Designing an antibody against an HPt domain protein from Minwuia

A glycine lies within a helix of this Minwuia HPt domain-containing protein, a spot with no side chain among methionines, charged residues and a valine. The binder is an antibody Fv. All structures and outcomes here come from computation, so each change in binding is predicted and none is measured.

Target: MTEHFDAAAFGALRQTLGDQMVEMLLGKYLVQMEEKIGLLRQGVEARDMAQVRQQAHDLTSSSGSVGLGAMRDKASECEFAVKEGREDAALERARELIALAPETAAAIREAFPGLP

Starting design: VH: EVQLQESGPSLVKPSQTLSLTCSVTGDSVTSVYWSWIRKFPGNKLEYMGYISSGGYTNYHPSLKSRISITRDTSKNQHYLQLSSVTTEDTATYYCANFMAQYWGEGTLVTVSA VL: DIVLTQSPATLSVTPGDSVSLSCRASQSIDFFLHWYQQKSHESPRLLIKYVKTLMSGIPSRFSGSGSGTDFTLSINSVETEDFGMYFCQQLDDFPFTFGGGTKLEIK

Co-folded model of the target and the binder:
């Protein structure tokens, strides 16, 4: 639970915006994450590095904005590996990111059980 | 428990500014957003807009030129001003929190000559 | 603006009946839909947030379902205190529009 969230950043977000707005933002994050992970999985299967980079980039930004440090860091590692031309490393980071997503979704729903 | 109460005049003449106060009691530290919602004759509800604790506002586009929502955190109050009213602004006005879990009792404002 | 269409406009039932109220959105709103009840001379009351999450103190005979564009509020075995207006509201995109309401009345 806390391992998925950047405690300082997420705590500041909750204090600044309040739990109702944070719940709504995490709800929007869940919808977007599921879509982007689906596209990332397709990119991994096809070895489409442009798709892998695009989804990793988008997940870095969206995860950071709601204080999900573990997802942000893994997505950033994936994007960086693509930029360095390290295809096998990028694909491994992408598989790790895909595996992290359901754990992250569970952590979000545990923190905000009102989300479906 | 959070309680909200609207106050202000019940009758406003056309072209004047409608001004209402929402007083909040029992609010928690985490309640950051406050809103105004109105109900027209005929049971139509309209979410007019909200204000954040930092003063950021978002207004219904049809009201954007006439609406102002402000707050005074030291008094636990937020305010609605609607300028240039017409008879079409006759409605029951509610204040509410962002999720509209807590609603005020509502105040009927009639716009009539 | 996202348009929410509620049907039927009026639903006449006998206490003990089970009913379903429809809310349809003009575009996908994912799960960002709330249900409210308003009885005569009262303020609206939030029944359900995010399609299916029952608010504290709301009887379990109320439930919600749907996703995307089609949503349903169900009342299993209507009780006399349930008669009144029911509104859906979307919270996907501002302005957070409401449906036109369904009146649940005694037959």
């Amino acid at each position: 639970m806390t391992e998925h969230f950047d405690a300082a950043a997420f705590g500041a977000l909750r204090q600044t915006l309040g739990d109702q707005m944070v719940e709504m933002l995490l709800g929007k994050y869940l919808v977007q994450m599921e879509e982007k992970i689906g596209l990332l999985r397709q990119g991994v299967e096809a070895r489409d590095m442009a798709q892998v980079r695009q989804q990793a980039h988008d997940l870095t930004s969206s995860s950071g904005s709601v204080g999900l440090g573990a997802m942000r860091d893994k997505a950033s590692e994936c994007e960086f590996a693509v930029k360095e031309g390290r295809e096998d490393a990028a694909l491994e980071r992408a598989r790790e990111l895909i595996a992290l997503a359901p754990e992250t979704a569970a952590a979000i729903r545990e923190a905000f059980p009102g989300l479906p | 428990e959070v309680q909200l109460q609207e106050s202000g005049p019940s009758l406003v003449k056309p072209s004047q500014t409608l001004s209402l106060t929402c007083s909040v009691t029992g609010d928690s530290v985490t309640s950051v957003y406050w809103s105004w919602i109105r109900k027209f004759p005929g049971n139509k509800l309209e979410y007019m807009g909200y204000i954040s604790s930092g003063g950021y506002t978002n207004y219904h586009p049809s009201l954007k030129s006439r609406i102002s929502i402000t707050r005074d955190t030291s008094k636990n109050q937020h305010y609605l001003q609607l300028s240039s009213v017409t008879t079409e602004d006759t409605a029951t006005y509610y204040c509410a929190n962002f999720m509209a879990q807590y609603w005020g009792e509502g105040t009927l404002v009639t716009v009539s000559a | 603006d996202i348009v929410l269409t509620q049907s039927p406009a009026t639903l006449s039932v006998t206490p003990g009946d089970s009913v379903s109220l429809s809310c349809r959105a003009s575009q996908s709103i994912d799960f960002f839909l709330h249900w409210y009840q308003q009885k005569s001379h009262e303020s609206p009351r939030l029944l359900i947030k995010y399609v299916k999450t029952l608010m504290s103190g709301i009887p379990s005979r109320f439930s919600g379902s749907g996703s995307g564009t089609d949503f349903t509020l169900s009342i299993n075995s209507v009780e006399t205190e349930d008669f009144g207006m029911y509104f859906c509201q979307q919270l996907d995109d501002f302005p957070f529009t409401f449906g036109g309401g369904t009146k649940l009345e005694i037959k």

Binder residues are marked HC (heavy chain) or LC (light chain), and unmarked residues are the target's. Numbering is sequential along each chain, not by an antibody scheme. Each round mutates the working design, the best so far, and is compared with it.

1. What does LC F31I do in CDR-L1? Prediction: the variant binds far more weakly in the model. LC Phe31 lies against Gly27, Val31 and Pro116, whereas isoleucine reaches only Pro116. LC Phe32 picks up Val31 and LC Tyr50 gains a hydrogen bond to Glu23, but these apparently cannot replace a flat ring lying over the glycine.

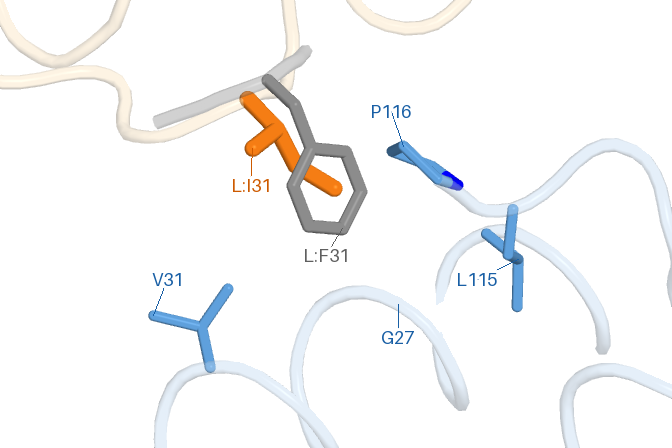
LC F31I, with the old side chain gray, the new one orange and target residues Gly27, Val31, Leu115 and Pro116 blue. These views use one predicted model apiece and draw its polar contacts as dashes; the text counts only contacts that most of the models share.

2. How does LC F31T compare? Prediction: the modelled interaction gets far weaker. No reliable pose emerges, so the new contacts are unknown. Small, polar threonine is probably ill suited to the nonpolar patch that phenylalanine covers.

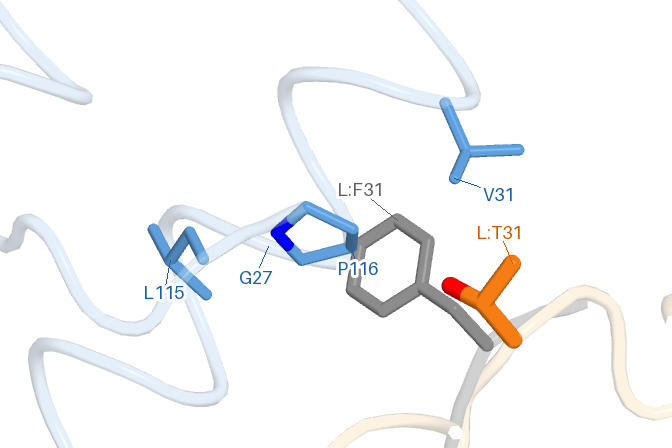
LC F31T beside Gly27, Val31 and Pro116.

3. What follows from HC M99L with LC F31Y? Prediction: this is a poorer predicted binder. HC Leu99 preserves the packing and backbone hydrogen bond with Gln20. LC Tyr31 keeps the ring's contacts and adds a hydrogen bond to the Gly27 backbone. Contacts also appear elsewhere, so they do not explain the decline.

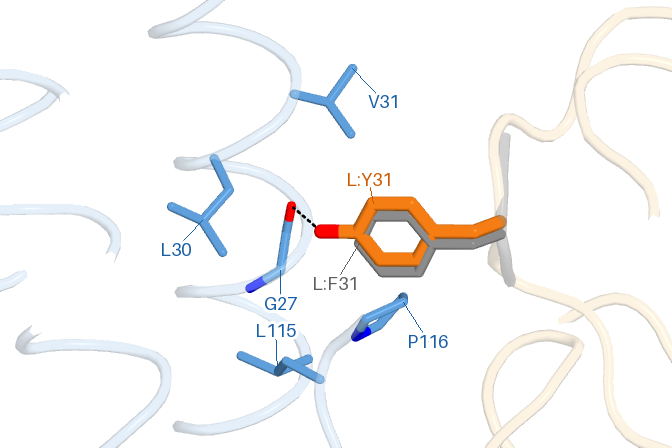
LC F31Y near Gly27, Leu30, Val31 and Pro116.

4. What if HC Q101S accompanies LC F31Y? Prediction: the variant is expected to bind more weakly. HC Ser101 hydrogen-bonds to Gln20, which the glutamine only grazes, and LC Tyr31 again bonds to the Gly27 backbone. Tyrosine is common to both rounds, so burying its hydroxyl may carry a cost, but neither round isolates it.

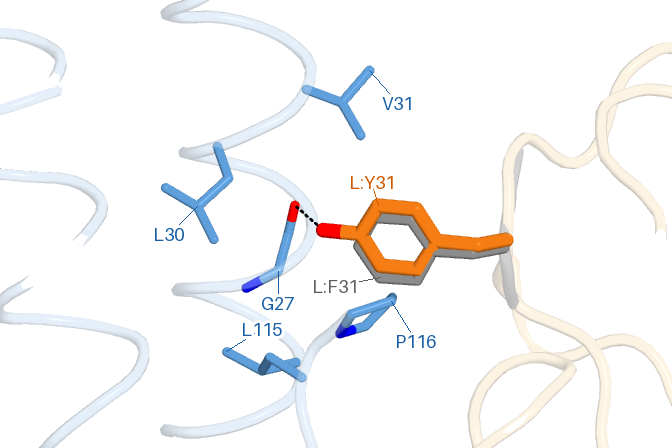
LC F31Y with Gly27, Val31, Leu115 and Pro116.

5. What is the effect of LC F31V? Prediction: computed binding is far weaker. Like isoleucine, valine retains Pro116 but loses Gly27 and Val31, with the same gains elsewhere. Hydrophobicity alone seems insufficient, as these branched side chains lack the ring's reach and flat face.

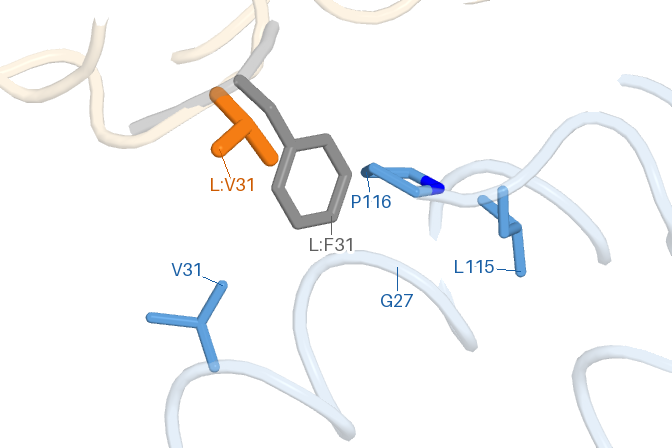
LC F31V alongside Gly27, Val31 and Pro116.

6. How do LC K49N and LC K52R fare together? Prediction: the modelled interaction gets weaker. LC Lys49, a framework residue, forms a salt bridge with Glu23, while the shorter, neutral asparagine makes no lasting contact. LC Arg52 rests on Pro116 as the lysine does, leaving the lost charge pair as the likelier, though unproven, cause.

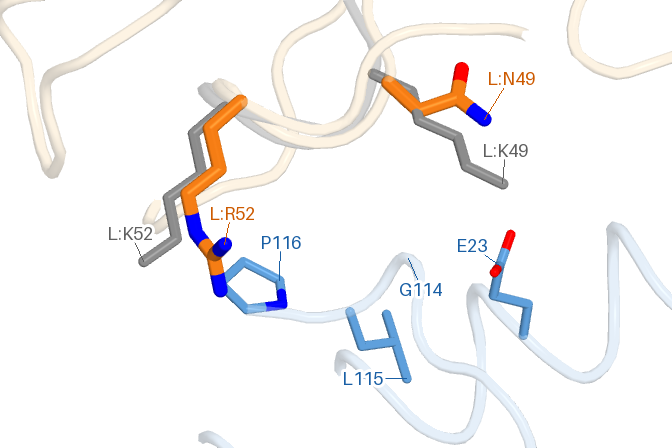
LC K49N and LC K52R near Glu23, Gly114 and Pro116.

7. What does HC Y33V do in CDR-H1? Prediction: it gives a better predicted binder, which becomes the working design. The tyrosine touches Leu17 and Met21, and valine keeps only Met21. However, HC Tyr50 now meets Met21, HC Ser53 hydrogen-bonds to the Thr16 backbone, and HC Phe98 leans on Gln20. The smaller side chain may let its neighbours settle closer.

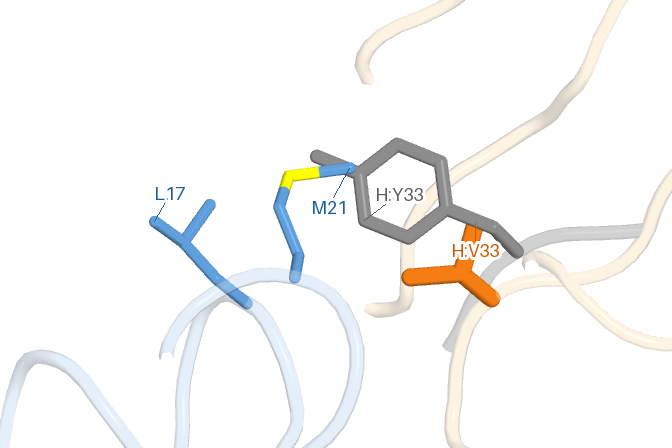
HC Y33V beside Leu17 and Met21.

8. What comes of HC F98W with LC Y50K? Prediction: the modelled interaction gets far weaker, and no dependable pose is found. In the working design, HC Phe98 contacts Gln20, Met21 and Met24, while LC Tyr50 spans Glu23, Leu115 and Pro116. Tryptophan might crowd the first site, or lysine might cover the second poorly.

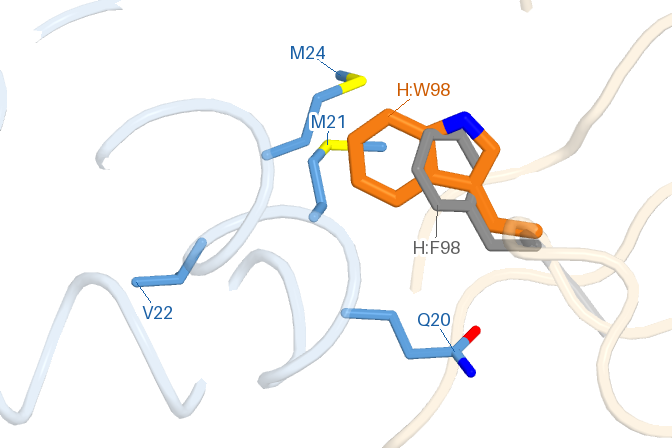
HC F98W laid onto the earlier design's pose, with Gln20, Met21 and Met24.

9. What about LC Y50R alone? Prediction: this is a far poorer predicted binder, whose placement is uncertain. Arginine could in principle pair with Glu23, but the tyrosine both hydrogen-bonds to it and lies against Leu115 and Pro116. An aromatic surface appears to matter more here than a complementary charge.

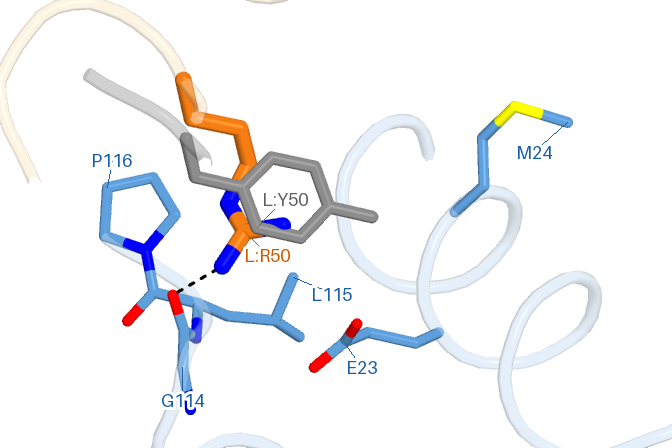
LC Y50R near Glu23, Met24, Leu115 and Pro116.

10. What happens with HC V33Y and LC M55L? Prediction: the variant binds more weakly in the model. HC Tyr33 regains Leu17, but the neighbouring contacts acquired in round 7 disappear. Neither side chain at LC position 55 steadily touches the target, so the returning tyrosine is the probable cause, consistent with that round.

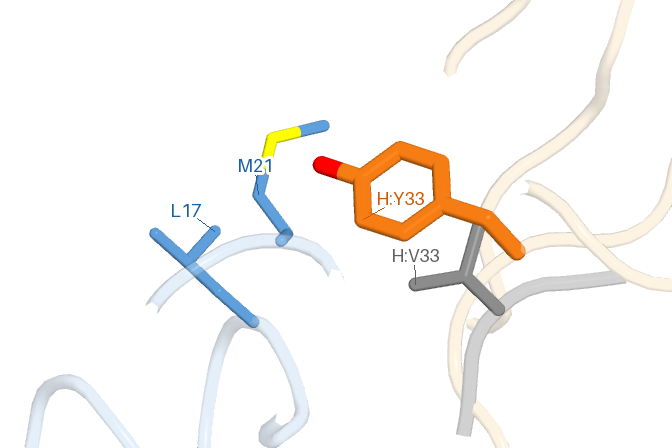
HC V33Y with Leu17 and Met21.

11. How does HC V32G with LC F32L perform? Prediction: computed binding becomes far weaker. LC Phe32 covers Met24, Gly27 and Lys28, whereas leucine holds only Lys28. HC Gly32 gives up the valine's faint contact with Gln15 through Gly18. Packing of LC Lys52 against Pro116 and LC Thr53 against Gly114 also goes. The missing ring is a plausible cause, but is not tested alone.

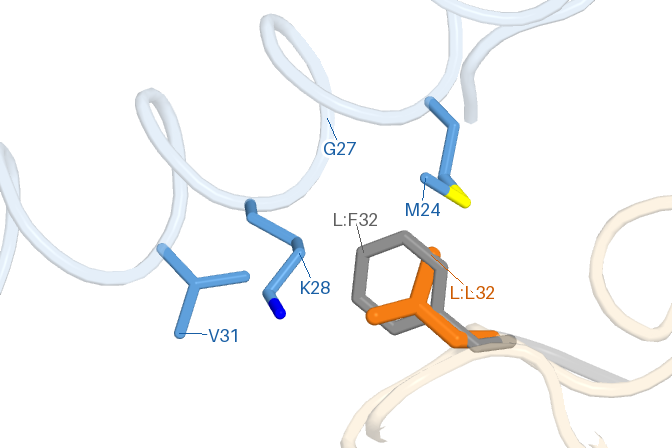
LC F32L beside Met24, Gly27, Lys28 and Val31.

12. What do HC V32N and HC S53N change? Prediction: the modelled interaction stays about the same, and the working design is retained. HC Asn32 sits against Gly18, which valine only brushes, while HC Asn53 loses the serine's hydrogen bonds to the Gln15 and Thr16 backbone. Gain and loss may cancel.

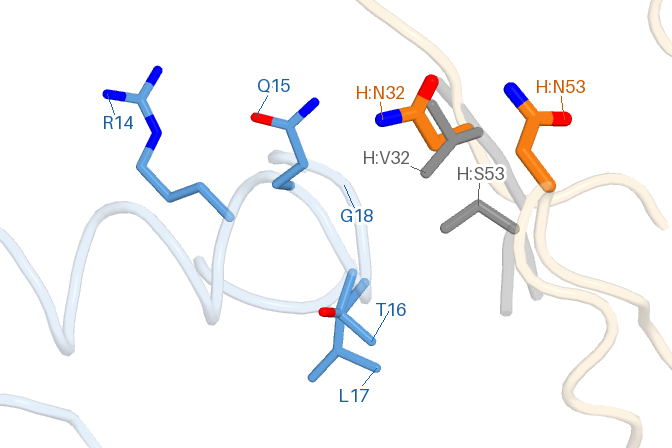
HC V32N and HC S53N near Gln15, Thr16, Leu17 and Gly18.

13. What results from LC D30Y with LC Y50F? Prediction: the variant is expected to bind more tightly, and both mutations are carried forward. LC Tyr30 touches Val31 as the aspartate does, perhaps suiting that nonpolar partner better. LC Phe50 still lies against Glu23, Leu115 and Pro116 but loses the hydrogen bond to Glu23, which thus seems dispensable. The two contributions cannot be separated.

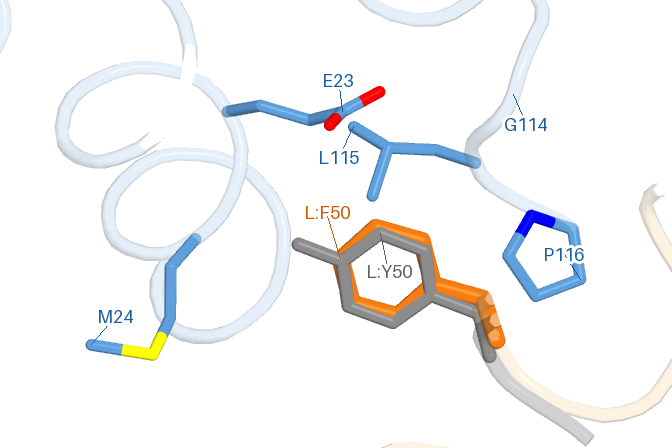
LC Y50F alongside Glu23, Leu115 and Pro116.

14. How do LC Y30L and LC F32L compare with the two rings? Prediction: they make a far poorer predicted binder. LC Leu30 keeps Val31, but LC Leu32 again loses Met24 and Gly27, and some contacts shift elsewhere. Together with round 11, this suggests that LC position 32 needs its ring, although both tests include another mutation.

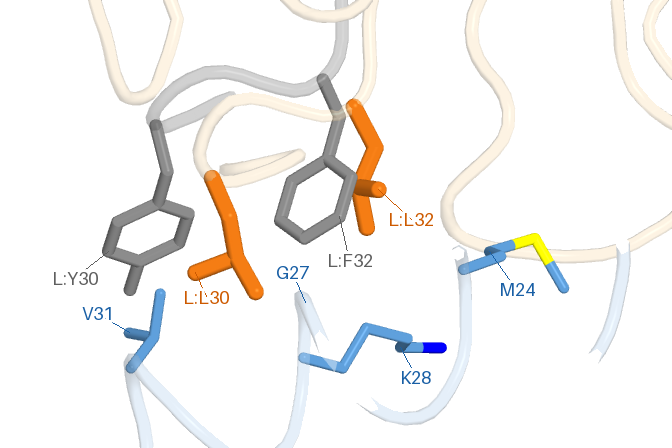
LC Y30L and LC F32L with Met24, Gly27, Lys28 and Val31.

15. What is the effect of HC G55D with LC F50W? Prediction: the modelled interaction gets stronger, and both mutations join the working design. LC Trp50 keeps the phenylalanine's contacts, reaches Met24 and hydrogen-bonds to Glu23. LC Phe32 gains Val31, while LC Lys52 leaves Pro116. HC position 55 makes no stable contact before or after, so the larger ring with its NH donor is the likelier contributor, though it is not isolated.

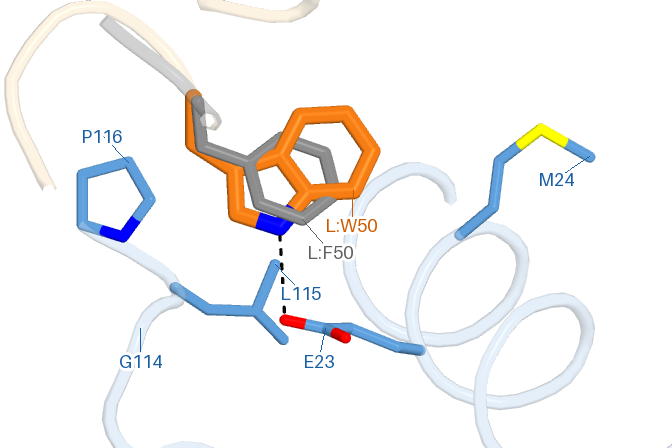
LC F50W near Glu23, Met24, Leu115 and Pro116.

16. What follows from HC F98N and LC F32N? Prediction: the variant is expected to bind far more weakly, and it cannot be placed reliably. HC Phe98 otherwise covers Gln20, Met21 and Met24, and LC Phe32 covers Gly27, Lys28 and Val31. Small polar amides presumably cannot replace that much nonpolar surface.

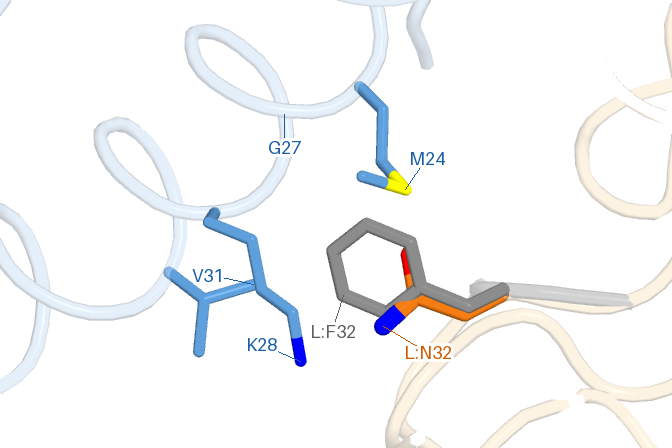
LC F32N laid onto the earlier design's pose, with Gly27, Lys28 and Val31.

17. How does HC Y50R with LC F31M fare? Prediction: the modelled interaction gets far weaker. HC Arg50 only skims Met21, where the tyrosine rests, and HC Met99 loses Met24. LC Met31 keeps Val31 and Pro116 but misses Gly27, echoing rounds 1 and 5. Either mutation could be responsible.

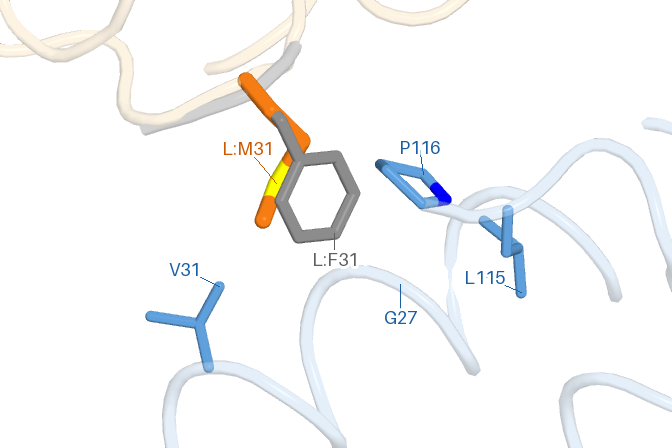
LC F31M beside Gly27, Val31 and Pro116.

18. What do HC S53P and HC F98P do? Prediction: they give a poorer predicted binder. HC Pro53 trades a hydrogen bond to Thr16 for contact with Leu17 and Gly18, while HC Ser52 and HC Gly54 bond to the Thr16 backbone instead. HC Pro98 loses Gln20, Met21 and Met24, and HC Met99 loses Met24 and its backbone bond to Gln20. These CDR-H3 losses probably outweigh the gains.

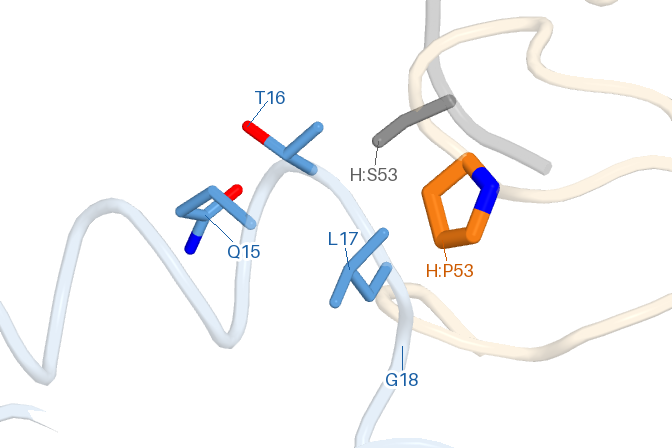
HC S53P, with the old binder laid onto the new pose, near Thr16, Leu17 and Gly18.

The best design overall comes from round 15. It carries HC Y33V, HC G55D, LC D30Y and LC Y50W, and is predicted to bind far more tightly than the start, with a confidently modelled interface.

Final design: VH: EVQLQESGPSLVKPSQTLSLTCSVTGDSVTSVVWSWIRKFPGNKLEYMGYISSGDYTNYHPSLKSRISITRDTSKNQHYLQLSSVTTEDTATYYCANFMAQYWGEGTLVTVSA VL: DIVLTQSPATLSVTPGDSVSLSCRASQSIYFFLHWYQQKSHESPRLLIKWVKTLMSGIPSRFSGSGSGTDFTLSINSVETEDFGMYFCQQLDDFPFTFGGGTKLEIK

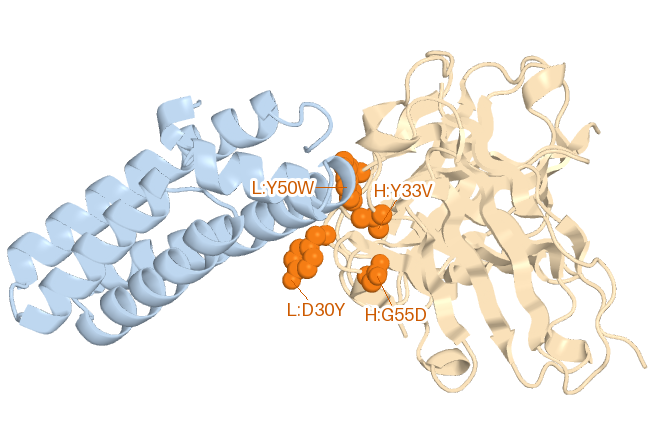
The whole final complex, with the target pale blue, the binder pale orange and the side chains that differ from the start as orange spheres.

For this target, the predictions favor aromatic rings along the helix: phenylalanine at LC positions 31 and 32 over Gly27, and at HC position 98 against Met21 and Met24. They favor a ring at LC position 50 between Glu23 and the Leu115–Pro116 loop. Tryptophan there and tyrosine at LC position 30 belong to the best design, though each arrives with a second mutation. At HC position 33, compact valine is preferred to tyrosine.

Around this core, the favored model keeps salt bridges from LC Lys49 to Glu23 and LC Asp92 to Lys28, plus hydrogen bonds from CDR-H3 to Gln20 and HC Ser53 to the Thr16 backbone. The predictions argue against replacing the central rings with aliphatic, small polar or charged side chains, and against assuming that an added hydrogen bond, as with LC Tyr31, makes a better design.